The target is tRNA (guanine-N(7)-)-methyltransferase from Clostridiaceae.

Target sequence: MRLRRKAWARPELLESNLFIKNPREFKGRFHELFGNKNDICLELGCGKGKFIENIAKENMDKNFVAVDLKDEVLVYVKRKCEELNLNNVRILSFDINYIDEVFEENEVLDIYLNFSTPWPKARHNKRRLTYPRFLQKYIKIMKDDSKIILKTDHEEFFLASIEYLEENDFEIIYKTFDLHSENIKNIMTEYEEKFINKGMKIMHLVSKYKGRGK

Starting nanobody (VHH), numbered sequentially along the chain: QVQLVESGGGLVQAGDSLRLACAASGIDRSINAMGWFRQAPGKEREYIARIFIYIGSTYYADSVKGRYTISRDNAKNTAYLQMNSLKPEDTANYYCAAGRSARSPTDPNRWNYWGQGTQVTVSS

All structures and outcomes below are computed predictions, and none has been tested in an experiment.

## Mutant 1: F52R/R103S

Checked F52R/R103S in silico; it looks like an upgrade on the starting binder. In CDR2, Phe52 rests against the target's Glu163 and Glu167. Arg52 keeps that packing and adds salt bridges to target Glu166 and Glu167, while binder Arg50 also pairs with Glu167. In CDR3, Arg103 lies against target Asp169, whereas Ser103 finds no lasting partner.

A long, positively charged side chain suits this acidic helix, so Arg52 is a plausible source of the gain, though the substitutions are not tested separately. Both carry forward into the current lead.

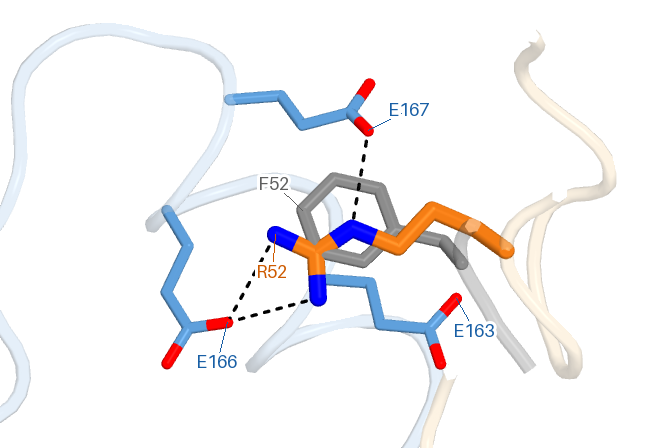
F52R beside target Glu163, Glu166 and Glu167, with the old side chain in gray, the new one in orange and target residues in blue. In every panel, a dashed line is a polar contact in that particular model; a bond that most other predictions lack is treated as absent in the text.

## Mutant 2: R50K/R52H

If you make R50K/R52H in this binder, predicted binding to the target goes down sharply. In the current lead, Arg50 forms a salt bridge with target Glu167, and Arg52 with both Glu166 and Glu167. The mutant cannot be placed reliably on the target, so its contacts are unknown.

Lysine keeps the charge but lacks arginine's broad hydrogen-bonding group, and histidine is shorter and mostly neutral. Together they probably pair less well with the glutamates. Both arginines stay.

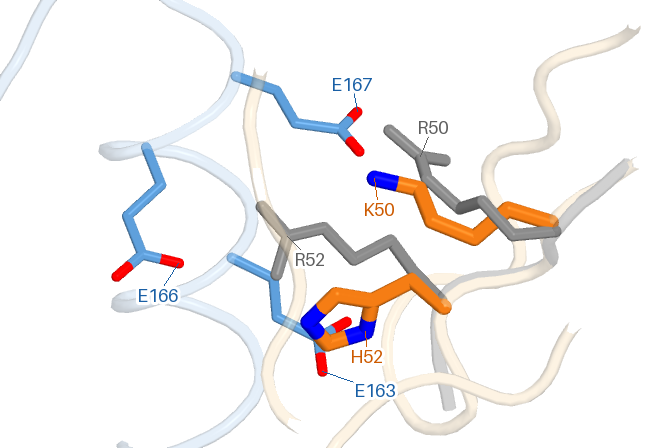
R50K/R52H laid onto the current lead's pose, with target Glu163, Glu166 and Glu167.

## Mutant 3: R29N/I55V

Predicted outcome of R29N/I55V: it greatly destabilizes the complex with the target. Arg29, in CDR1, makes a salt bridge to target Glu155 and leans on Phe177. Ile55, in CDR2, fits against target Ala160, Glu163 and Tyr164, with a backbone hydrogen bond to Glu163.

No trustworthy binding arrangement emerges for the mutant. Asparagine gives up charge and reach, and valine offers less nonpolar surface, so either could contribute. Neither is kept.

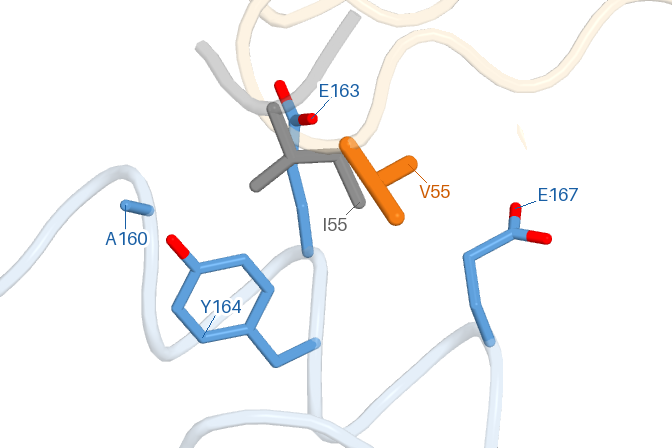
I55V with target Ala160, Glu163, Tyr164 and Glu167.

## Mutant 4: N32S

From what the model says, N32S likely has little effect on binding. Asn32, in CDR1, sits against target Glu163, which the smaller serine only grazes. A close approach between like charges, binder Arg100 and target Lys175, also disappears. These changes may offset each other, or asparagine may contribute little here. The current lead is unchanged.

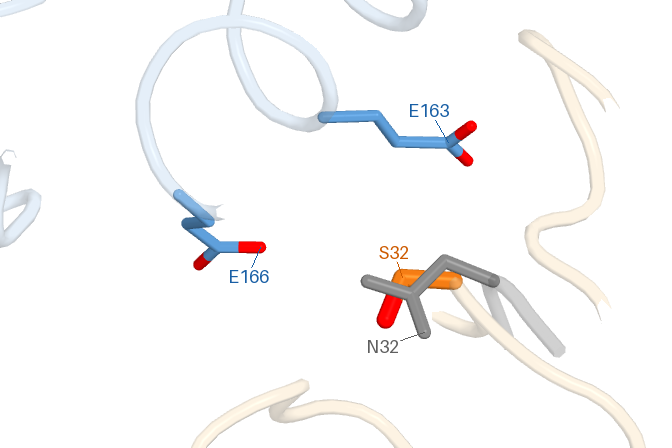
N32S with target Glu163 and Glu166.

## Mutant 5: I55L

The binder with I55L is a weaker predicted hit than the current lead. Leu55 keeps the backbone hydrogen bond to target Glu163 and the packing against Glu163 and Tyr164, but loses Ala160. Binder Arg100 again parts from target Lys175, without rescuing the result.

Leucine and isoleucine are the same size but branch differently, which suggests that this patch of helix is sensitive to shape. Ile55 stays.

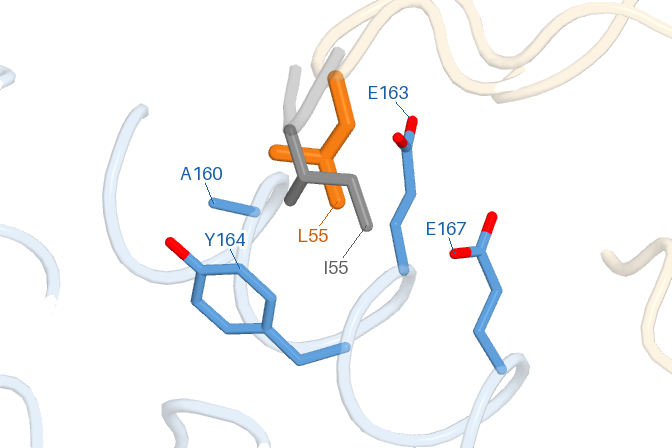
I55L with target Ala160, Glu163, Tyr164 and Glu167.

## Mutant 6: I53M/G99A

Checked I53M/G99A in silico; it looks like a binder upgrade. In the current lead, Ile53 of CDR2 only brushes target Glu163. Met53 makes a backbone hydrogen bond to it, as Ile53 does in the starting design. Position 99, in CDR3, has no persistent target contact as either glycine or alanine.

Methionine may help the backbone settle, and alanine may stiffen its loop, but neither effect is isolated. Binder Arg100 also moves clear of target Lys175, although that happens in mutants 4 and 5 without a gain. Both substitutions carry forward.

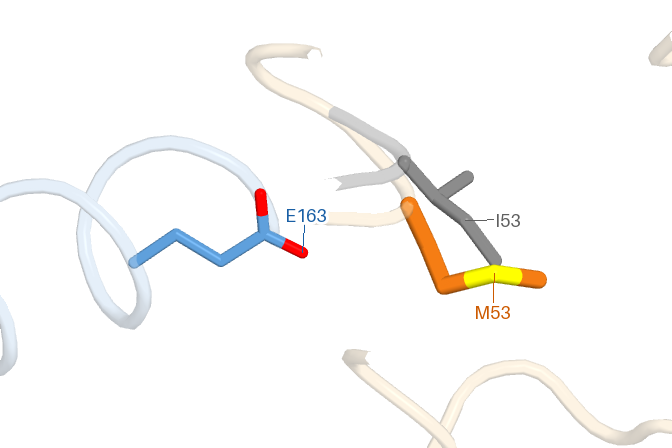
I53M with target Glu163.

## Mutant 7: A102N

If you make A102N in this binder, computed binding to the target goes up. Ala102, in CDR3, makes only glancing contact with target Glu166, whereas Asn102 forms a backbone hydrogen bond to it. Since the bond involves the backbone, asparagine may work by favoring a loop shape that meets the target more closely. Asn102 joins the current lead.

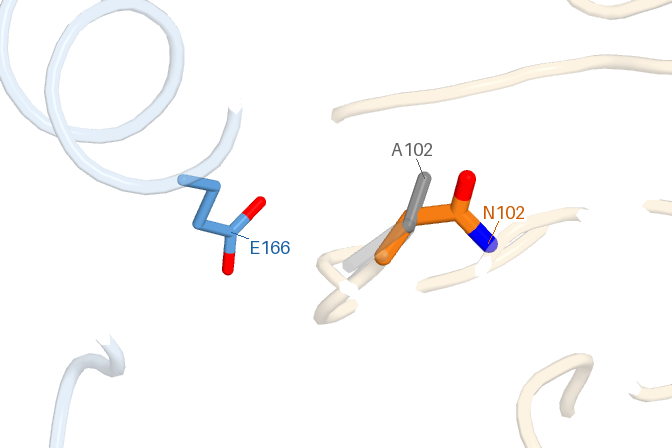
A102N with target Glu166.

## Mutant 8: S30N/N32F

Modelled outcome of S30N/N32F: it stabilizes the complex with the target. In CDR1, Ser30 scarcely reaches target Lys175, while Asn30 rests on Phe177. Asn32 contacts target Glu163 and hydrogen-bonds to Glu166. Phe32 gives up that bond but spreads across target Leu159, Ile162, Glu163 and Lys175.

CDR3 contacts change too. Binder Ser103 gains packing against target Glu166 and a backbone hydrogen bond to Lys210, and binder Arg110 forms a salt bridge with target Glu171. Binder Ser101 loses its hydrogen bond to Glu166.

The aromatic ring plausibly covers nonpolar surface that asparagine and serine leave open, but the gain belongs to the pair. Both are kept.

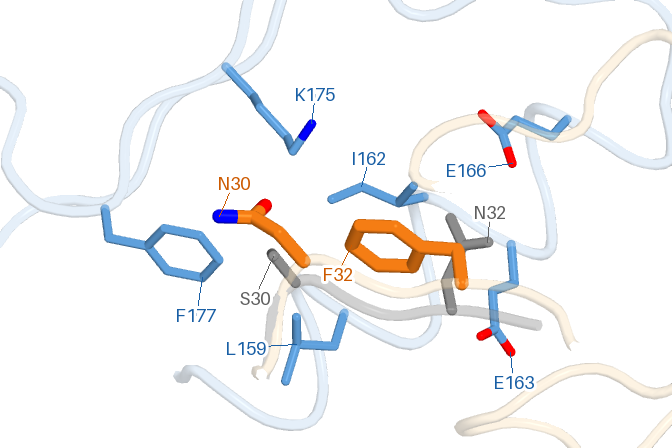
S30N/N32F with target Leu159, Ile162, Glu163, Glu166, Lys175 and Phe177.

## Mutant 9: N102G

From what the model says, N102G likely diminishes binding by a wide margin. Gly102 retains the backbone hydrogen bond to target Glu166, and the losses appear elsewhere in CDR3. Binder Ser103 no longer lies against target Glu166 or bonds to Lys210, and binder Arg110 loses its salt bridge to target Glu171.

Glycine's flexibility may loosen the loop that presents these residues. The hydrogen bond at position 102 seems insufficient by itself, and Asn102 stays.

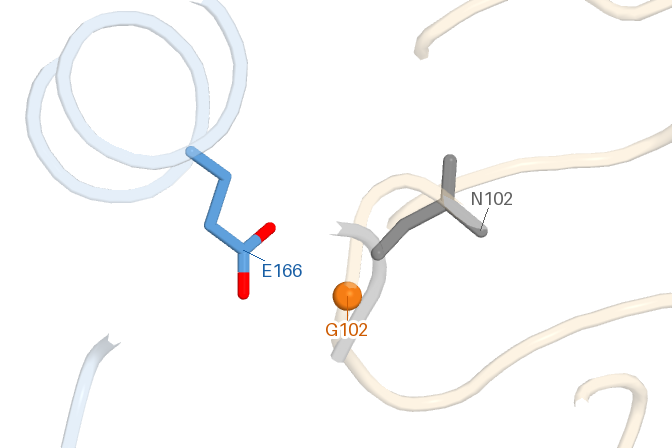
N102G with target Glu166.

## Mutant 10: N102L/S103T

The binder with N102L/S103T is predicted to be a comparable hit to the current lead. Leu102 preserves the backbone hydrogen bond to target Glu166. Thr103 keeps serine's contact with target Glu171 and its backbone bond to Lys210, but not its packing against Glu166. Binder Ser101 regains a hydrogen bond to Glu166, while binder Arg110 loses its salt bridge to Glu171.

These exchanges may roughly balance. At least alongside Thr103, position 102 appears to tolerate a nonpolar side chain. Neither substitution is adopted.

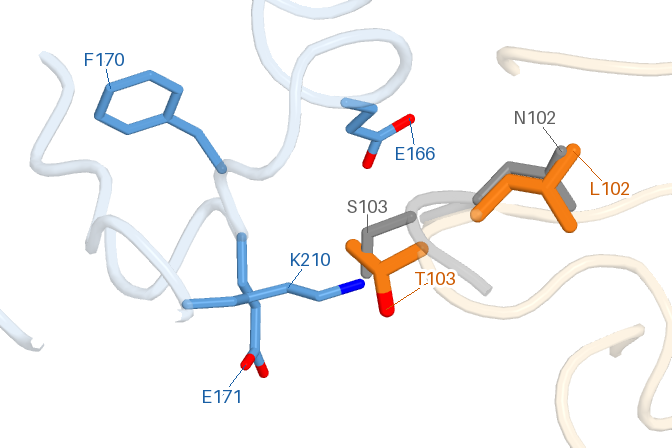
N102L/S103T with target Glu166, Phe170, Glu171 and Lys210.

## Mutant 11: Y54L/I55F

Checked Y54L/I55F in silico; it looks like a major binder downgrade. In the current lead's CDR2, Tyr54 covers target Leu159 and Glu163, and Ile55 covers Ala160, Glu163 and Tyr164. Both make backbone hydrogen bonds to Glu163.

The model finds no dependable placement for the mutant. Removing a ring at position 54 and adding one at 55 could spoil the close fit against the helix, but there are no new contacts to confirm this. The pair is dropped.

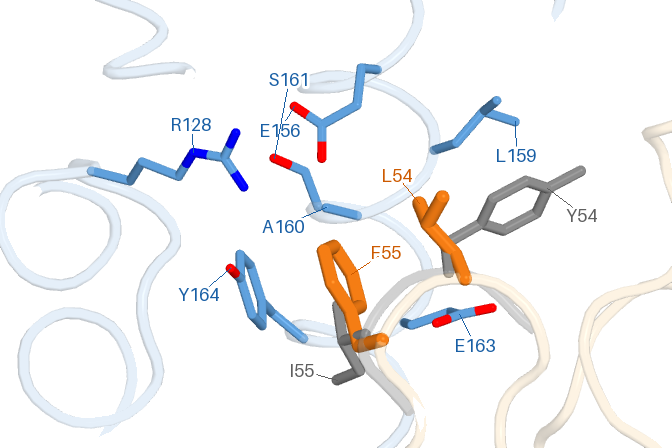
Y54L/I55F laid onto the current lead's pose, with target residues including Leu159, Ala160, Glu163 and Tyr164.

## Mutant 12: R29V/I55L

If you make R29V/I55L in this binder, expected binding falls steeply. How the mutant sits on the target is uncertain. Valine cannot reproduce Arg29's salt bridge to target Glu155 and has less reach toward Phe177. Leu55 alone is already unfavorable in mutant 5, where it loses target Ala160.

The larger drop here suggests an added cost from replacing Arg29, although the lead has changed since that comparison. Neither substitution carries forward.

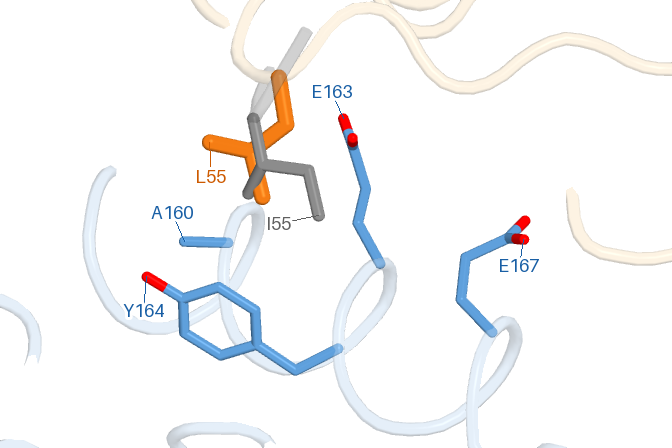
I55L with target Ala160, Glu163, Tyr164 and Glu167.

## Mutant 13: R29G/R50K

Computed outcome of R29G/R50K: it strongly destabilizes the complex with the target. The current lead uses Arg29 to engage target Glu155 and Phe177, and Arg50 to pair with target Glu167. The mutant's modelled position is too uncertain to assign contacts.

Glycine removes the first side chain entirely, and lysine alters the geometry of the second charge. R50K also appears in mutant 2 but never alone, so its own cost is unresolved. The current lead stands.

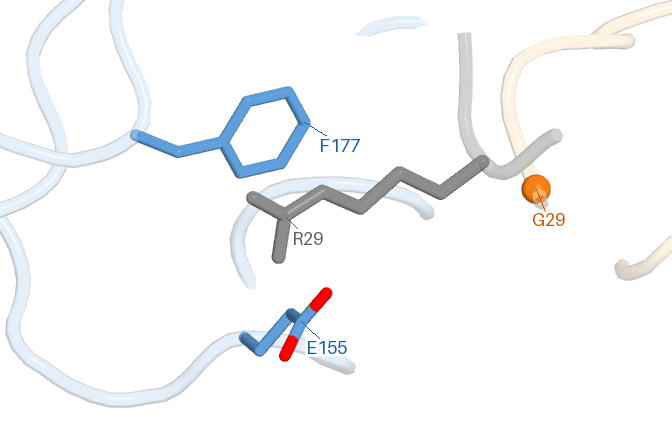
R29G laid onto the current lead's pose, with target Glu155 and Phe177.

## Mutant 14: R29M/Y54F

From what the model says, R29M/Y54F likely diminishes binding greatly. Met29 lies against target Glu155 and Leu159, but lacks arginine's salt bridge and its contact with Phe177. Phe54 preserves tyrosine's packing against target Leu159 and Glu163, along with the backbone hydrogen bond. Farther away, binder Ser103 loses its bond to target Lys210, and binder Arg110 its salt bridge to target Glu171.

The missing charge at position 29 is a plausible cause, though the missing tyrosine hydroxyl and the CDR3 losses may also matter. Both substitutions are set aside.

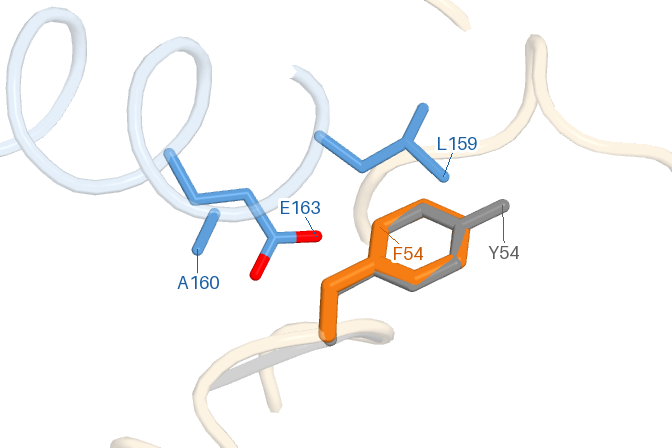
Y54F with target Leu159, Ala160 and Glu163.

## Mutant 15: F32V/Y54L

The binder with F32V/Y54L is a much weaker predicted hit than the current lead. Where Phe32 spans target Leu159, Ile162, Glu163 and Lys175, Val32 merely skims Glu163. Leu54 keeps tyrosine's contacts and adds target Ala160, and binder Arg29 picks up target Leu159.

Those additions apparently cannot compensate for the lost coverage at position 32, although Y54L may carry a cost of its own. Neither is retained.

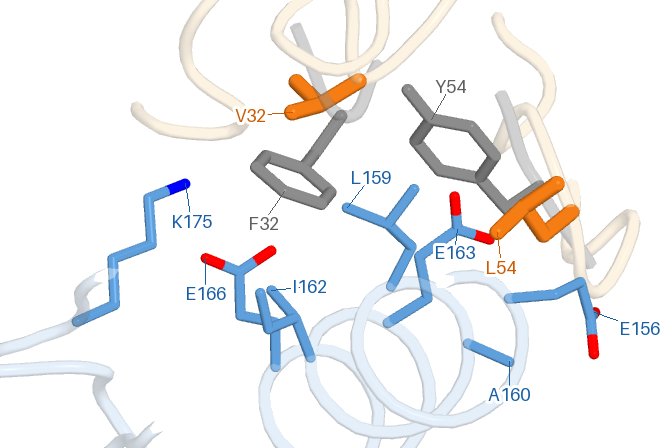
F32V/Y54L with target residues including Leu159, Ala160, Ile162, Glu163 and Lys175.

## Final design

The best design is mutant 8, which carries S30N/N32F/F52R/I53M/G99A/A102N/R103S. It is predicted to bind far better than the starting nanobody, and its interface is modelled with confidence.

Final sequence: QVQLVESGGGLVQAGDSLRLACAASGIDRNIFAMGWFRQAPGKEREYIARIRMYIGSTYYADSVKGRYTISRDNAKNTAYLQMNSLKPEDTANYYCAAARSNSSPTDPNRWNYWGQGTQVTVSS

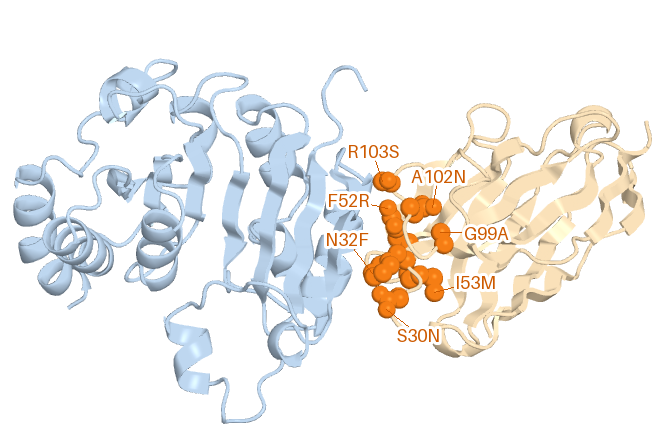
The whole final complex, with the target in pale blue, the binder in pale orange and side chains that differ from the start as orange spheres.

## What this target wants from a binder

The predictions favor positive charge facing the target's glutamates: binder Arg29 at Glu155, Arg50 at Glu167, and Arg52 at Glu166 and Glu167. Between these salt bridges, they favor closely fitted aromatic and nonpolar side chains. Binder Phe32 covers target Leu159 and Ile162, Tyr54 also meets Leu159, and Ile55 fits against Ala160 and Tyr164. The backbone of binder residues 53 to 55 hydrogen-bonds to target Glu163, and binder Asn30 extends the contact to target Phe177.

In CDR3, they favor a loop that holds positions 102 and 103 against target Glu166, Glu171 and Lys210. Asparagine with serine and leucine with threonine do about equally well, even though the latter pair gives up the salt bridge from binder Arg110.

The clearest things to avoid, each tested alone, are glycine at binder position 102 and leucine at 55. From paired substitutions only, the predictions also argue against an uncharged residue at 29, lysine at 50 with histidine at 52, valine at 32, replacing Tyr54, and valine or phenylalanine at 55.